The target was a bacterial Activator of Hsp90 ATPase homologue 1/2-like C-terminal domain-containing protein: MATLNNNFAKAEMLIRKPVSEVFQAFIDPEVTRKFWFTKGSEKLEQGKSAVWTWEMYGFSLTVLTKIIEKNKRIIIEWGNKGEETIVEWIFTSLNEKETFVSITNSNFQGEIDKIITEVRNSTEGFTLVLAGAKAYLEHQIQLNLVLDRFPKGLS

The starting binder was a nanobody (VHH) of 124 residues: EVQLVESGGGVVQPGGSLRLSCAASGFPFEYSTQEWVRQAPGKGPEWVSSIMVPRGETLYADSVKGRFTISRDNSKNTLYLQMNSLRPEDTALYYCARGPLPGVIGASLYSSYSSQGTLVTVSS

In silico complex, binder last:
Amino acid sequence: MATLNNNFAKAEMLIRKPVSEVFQAFIDPEVTRKFWFTKGSEKLEQGKSAVWTWEMYGFSLTVLTKIIEKNKRIIIEWGNKGEETIVEWIFTSLNEKETFVSITNSNFQGEIDKIITEVRNSTEGFTLVLAGAKAYLEHQIQLNLVLDRFPKGLS
Amino acid sequence: EVQLVESGGGVVQPGGSLRLSCAASGFPFEYSTQEWVRQAPGKGPEWVSSIMVPRGETLYADSVKGRFTISRDNSKNTLYLQMNSLRPEDTALYYCARGPLPGVIGASLYSSYSSQGTLVTVSS
């Protein structure tokens, strides 16, 4: 049986802000809710769970924070018990005003067509999240990218 | 509150057909990916089929392709699974669930909100 060598989603983006600000945007739900979920139960903290809610979709999920390395890395688990996927942020300070963010989501399981679909969905999703974060942090503009991905009236 | 209620299961002979229904409430049904998942006795959950947002593209497990058809009726907030040419190995408890939501999570979520499922037994 062949293995999937690229069985992970990946999105990367330069955000023209200091690493401390970009890192905090993904820790503190008061900032994250401007470009991703709409409600978070608490800040991310190593070893603890938080609940993220997308109110426009009536959807909540629990995330478990595995690792926090201040201004460098965040690792969470989310998804089905026993089949959780892993999300890792890597923050690279290029200089005092610029941060490169790399997000990967890995450990997708199932049949190959399902995995391909999930990797595609996750790559698209994190690209929208990073674009929204860039718009908000650099320009104080909320683009509503997550909401607008599924507009009313399309089908 | 989110509710997903399955019905339409029963006992059927090999080669027979059944249509499962899943009544949904408490969320914007037409903007959520829906899935069918099944669990055979003594086994873990097995993904069966998805109908994707926003355009309704469908995806099927290899074991059911050509025999099962997923569909939905947004006016009734109801998901369906038409099962034809049933085999003994299709015997399982069938659940509906909310699936991947691009921009949120890429992986399927087997809903803990489904309380009981609907039992399909395929036997002579």

The site combined an aromatic surface, including target Y57, F59 and F150, with a polar helix carrying target D113, K114, T117 and E118. The nanobody's long loop, roughly residues 98 to 111, reached across both. Numbering is sequential along each chain and follows no antibody scheme. All structures and effects on binding described here came from computation, and none from experiment. Each mutant was made from the best design so far, the incumbent, and compared with it.

Relative to the starting design, V53P+L109G made the nanobody a better predicted binder. Proline at 53 lay against target F150, as valine had, while glycine at 109 gave up the leucine's contact with target F59 and only grazed G79 and N80. The pose shifted, and binder G103 gained backbone hydrogen bonds with target N121 and G125. This reseating may have helped, but neither mutation could be credited alone. Both were carried forward.

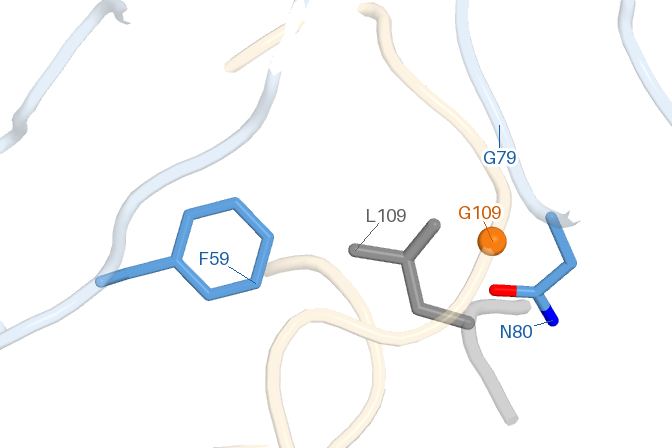
L109G, with the old side chain in gray, the new residue in orange and target F59, G79 and N80 in blue. These views use one predicted model apiece and draw its polar contacts as dashes; the text counts only contacts that most of the models share.

As a variant of the incumbent, S111R was predicted to be about equally effective. The serine had no steady partner, whereas the arginine formed salt bridges with target E83 and E118 and a backbone hydrogen bond to N80. It also approached target K114, whose like charge may have offset those gains. Serine stayed.

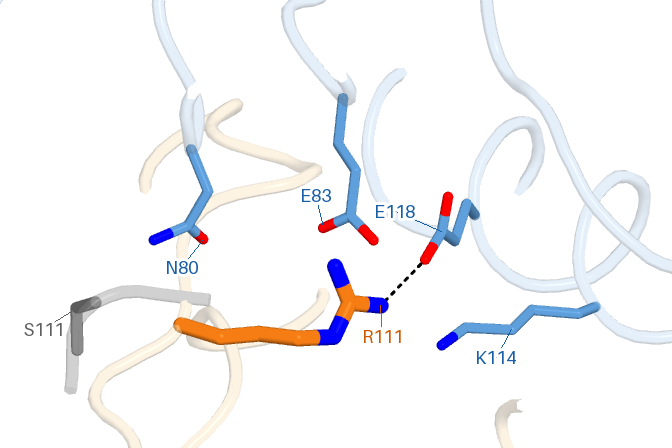
S111R near target N80, E83, K114 and E118, with the old binder laid onto the new pose.

L101P improved predicted binding and entered the incumbent. Both residues packed against target Y57 and F150, and neighboring binder P102 and G103 lost interactions with target N121, so added contacts did not explain the gain. Proline restricts its own backbone, and it may have held the loop in a shape suited to the two aromatic rings.

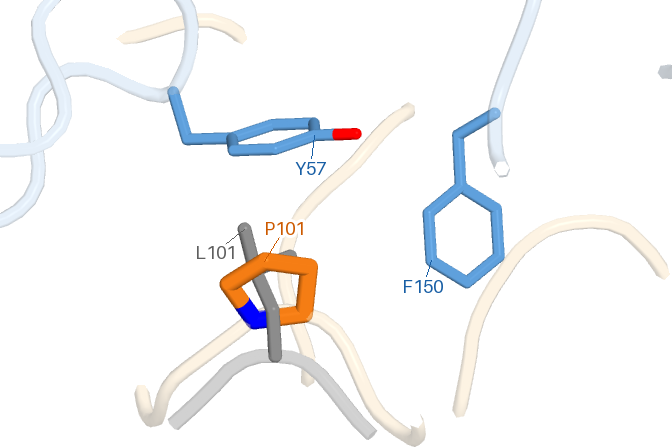
L101P beside target Y57 and F150.

The computed effect of M52T on binding was neutral, and methionine was retained. It had rested on target T117, while the shorter threonine found no steady contact. That contact with the helix therefore seemed to contribute little.

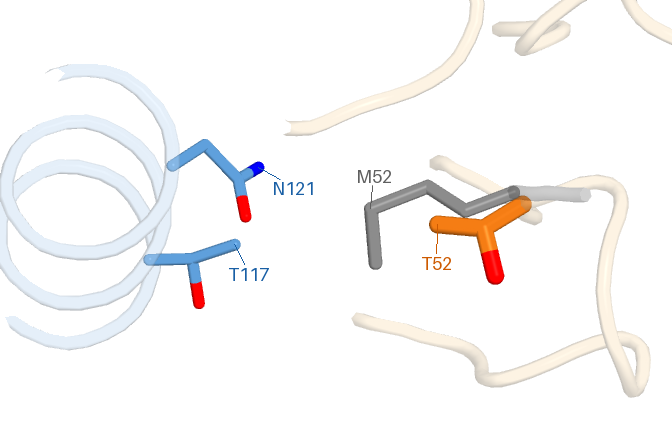
M52T with target T117 and N121.

G103S+G109R had no appreciable effect on modelled binding. Serine at 103 packed against target R149, which glycine had only brushed. Arginine at 109 replaced a backbone hydrogen bond to target E118 with a salt bridge, perhaps an even trade, since charged groups must shed water to pair. Neither mutation was kept.

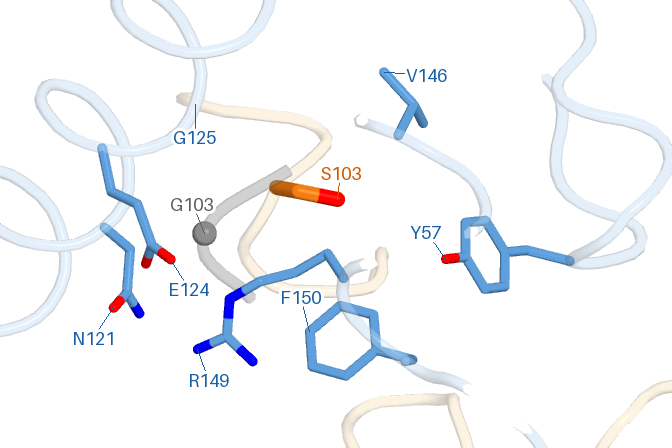
G103S among target N121, E124, G125 and R149.

In the P102G mutant, the predicted interaction with the target was preserved. The proline ring had lain against target F150, and glycine only skimmed F150 and N121. Apparently neither the ring's contact nor its stiffness was essential at this position. The incumbent was unchanged.

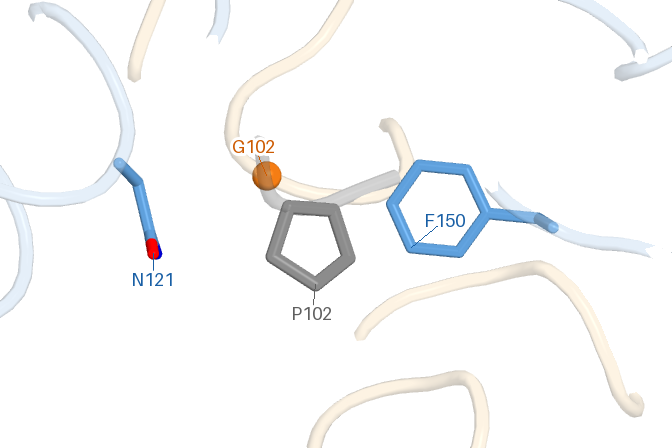
P102G next to target N121 and F150.

Relative to the incumbent, F27N gave an equivalent predicted binder and was set aside. The phenylalanine had been at the fringe of target Y57 and G58, and asparagine made no lasting contact. Binder F29 took over packing on target Y57 from binder P28 and Y31, suggesting that this loop could rearrange at little cost.

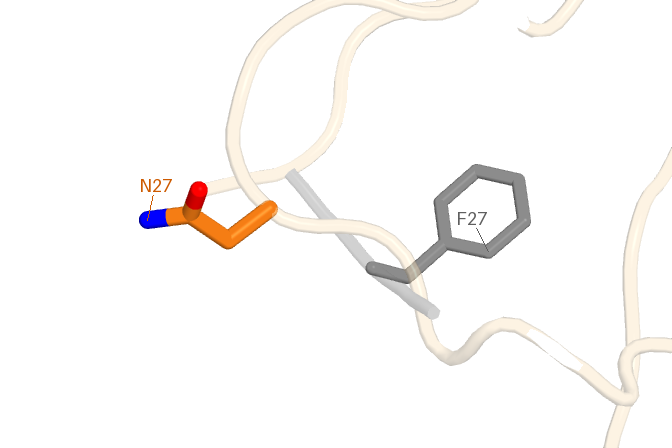
F27N, with the old binder laid onto the new pose and no target residue close enough to be drawn.

The P100A+G103S mutant was expected to bind about as well as the incumbent, which stayed in place. Alanine kept the proline's contact with target F59. Serine at 103, like glycine before it, made only glancing contact with target G125 and R149, so little changed at either position.

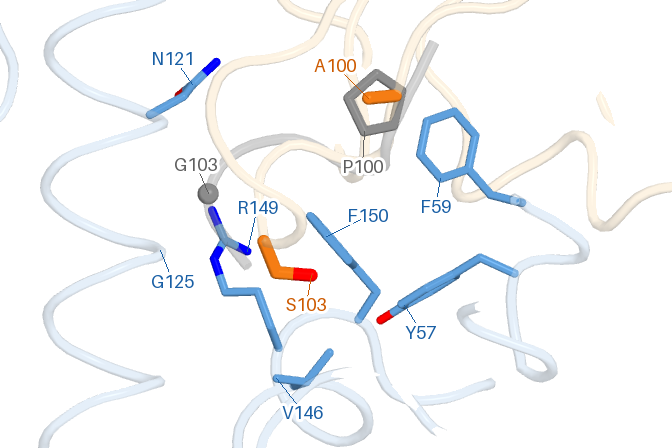
P100A+G103S with target residues including F59, G125, R149 and F150.

Y110I probably made no difference to binding, as modelled, and was not adopted. Isoleucine covered the same target residues as tyrosine: F59, L61 and G79. This largely nonpolar patch appeared to accept hydrophobic bulk without requiring an aromatic ring or a hydroxyl.

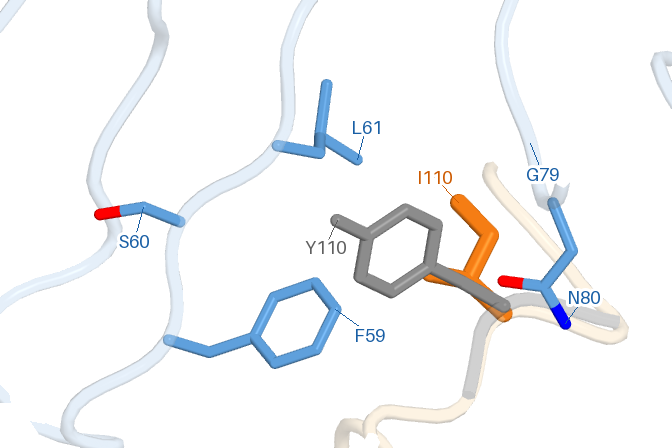
Y110I with target F59, S60, L61, G79 and N80.

The predicted effect of P53L+P101V on binding was detrimental. Position 53 still met target F150, and position 101 still met target Y57 and F150, so the contacts offered no explanation. Replacing two prolines may have loosened the loops, although the loss could not be assigned to either mutation. Both prolines were retained.

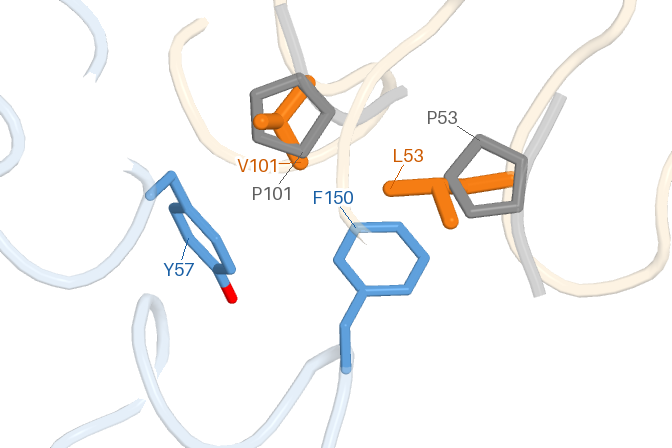
P53L+P101V beside target Y57 and F150.

P100A alone had essentially no effect on computed binding and was not carried forward. Alanine sat against target F59 as proline had, with no contact changes elsewhere. In agreement with the earlier double mutant, a methyl group seemed sufficient here.

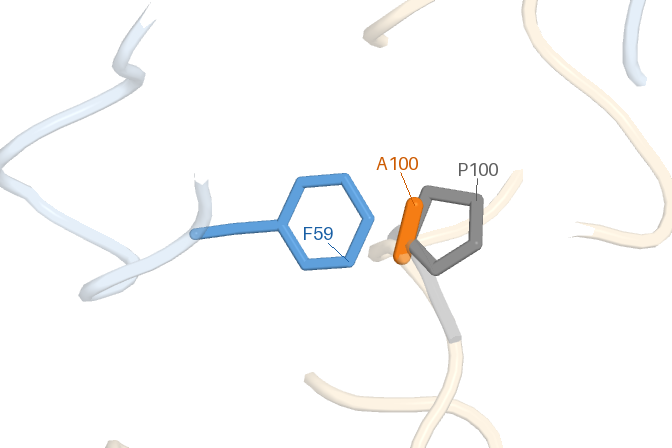
P100A next to target F59.

In the G109Y mutant, the modelled interaction kept about the same strength. Glycine's backbone hydrogen bond to target E118 gave way to tyrosine packing against target N80. The tolerance of so large a residue argued against crediting the gain from V53P+L109G simply to removing bulk. Glycine remained.

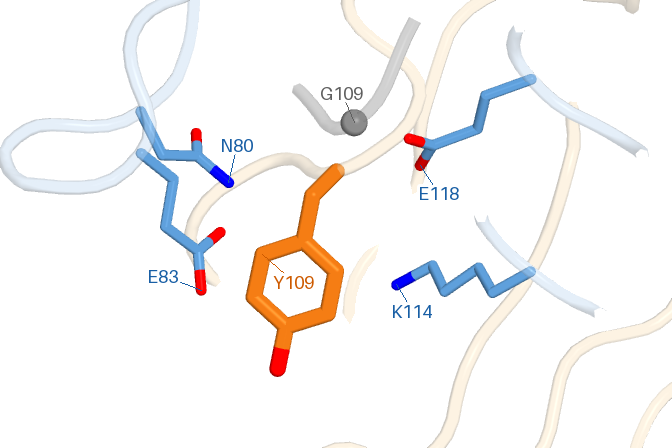
G109Y near target N80, E83, K114 and E118.

Relative to the incumbent, G109S left the nanobody an equivalent predicted binder and was not kept. Serine made a hydrogen bond to target E118, the partner of glycine's backbone, so one polar contact apparently stood in for another.

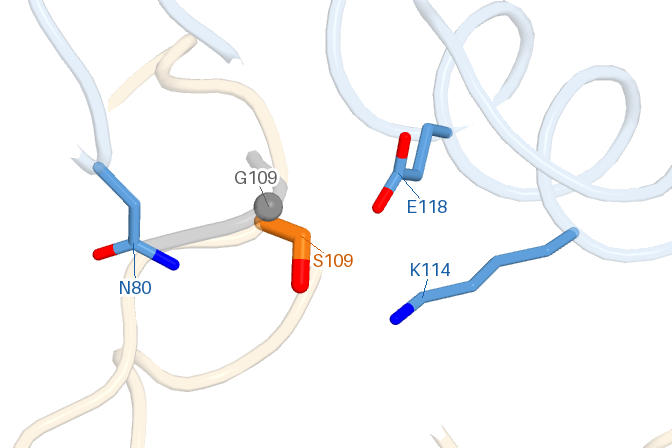
G109S with target N80, K114 and E118.

The Y31R mutant was a stronger predicted binder and became the incumbent. Tyrosine had packed against target Y57, F150 and K152. Arginine kept the packing on Y57 and K152 and added hydrogen bonds to the target backbone at L147 and F150. Its long stem can lie along a surface while its guanidinium tip donates to backbone carbonyls, a plausible source of the gain. Binder E30 and P54 also gained hydrogen bonds, to target G153 and S155 respectively.

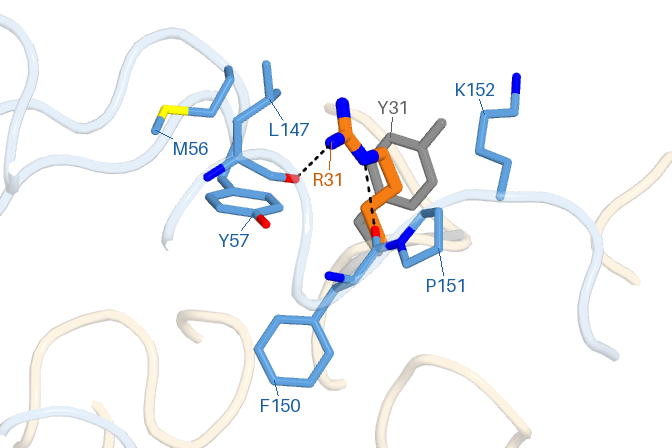
Y31R among target Y57, L147, F150 and K152.

R98I+P101V was predicted to impair binding and was discarded. Arginine at 98 had formed a hydrogen bond to the backbone of target G58, which an isoleucine side chain cannot do, and the replacement scarcely reached the target. Valine at 101 kept the contacts with target Y57 and F150. The lost bond, a more flexible loop or both could have been responsible. P101V appeared in both mutants that fared worse, but it was never tested alone.

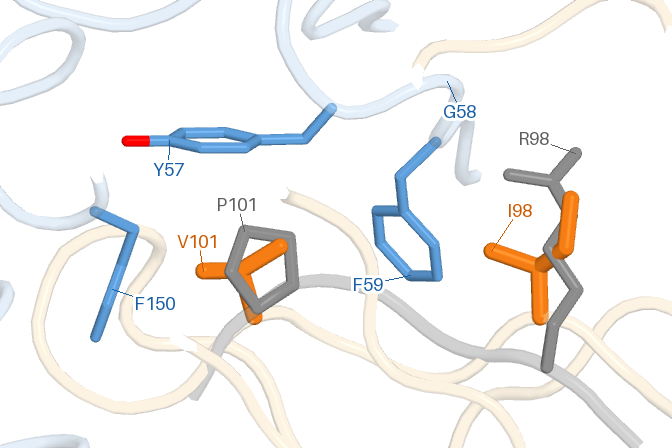
R98I+P101V with target Y57, G58, F59 and F150.

The best design overall was Y31R+V53P+L101P+L109G, with a confidently modelled interface and far better predicted binding than the start: EVQLVESGGGVVQPGGSLRLSCAASGFPFERSTQEWVRQAPGKGPEWVSSIMPPRGETLYADSVKGRFTISRDNSKNTLYLQMNSLRPEDTALYYCARGPPPGVIGASGYSSYSSQGTLVTVSS

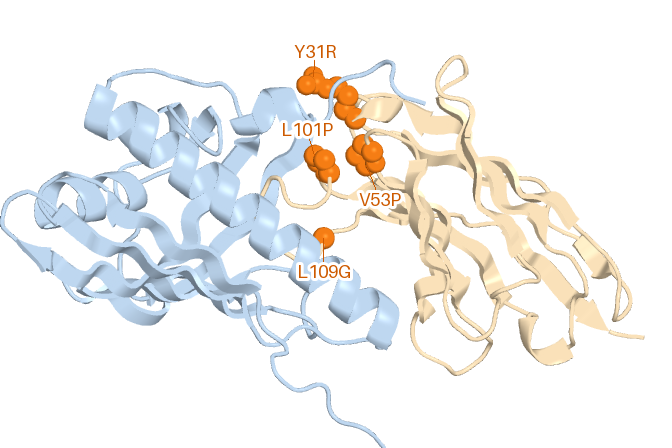
The whole final complex, with the target in pale blue, the binder in pale orange and the side chains that differ from the start as orange spheres.

Taken together, the predictions favored a binder that laid nonpolar side chains on target Y57, F59 and F150 and made hydrogen bonds to the target backbone beside them. The clearest preferences, each isolated by a single mutation, were proline at binder 101, against the aromatic rings, and arginine at binder 31, reaching the backbone. Proline at binder 53 and arginine at 98 were supported only by double mutants. Binder V104 and I105 extended the hydrophobic contact, while binder W47, L59 and K65 met the target helix around D113 and K114, though none of these was varied.

The predictions were permissive at binder 27, 52, 100, 102, 103, 109, 110 and 111, at least for the residues tried, and new salt bridges toward target E118 brought no net benefit. The changes to avoid were those that replaced binder P101 together with P53 or R98, even when the substitutes were hydrophobic and the packing on target F150 survived.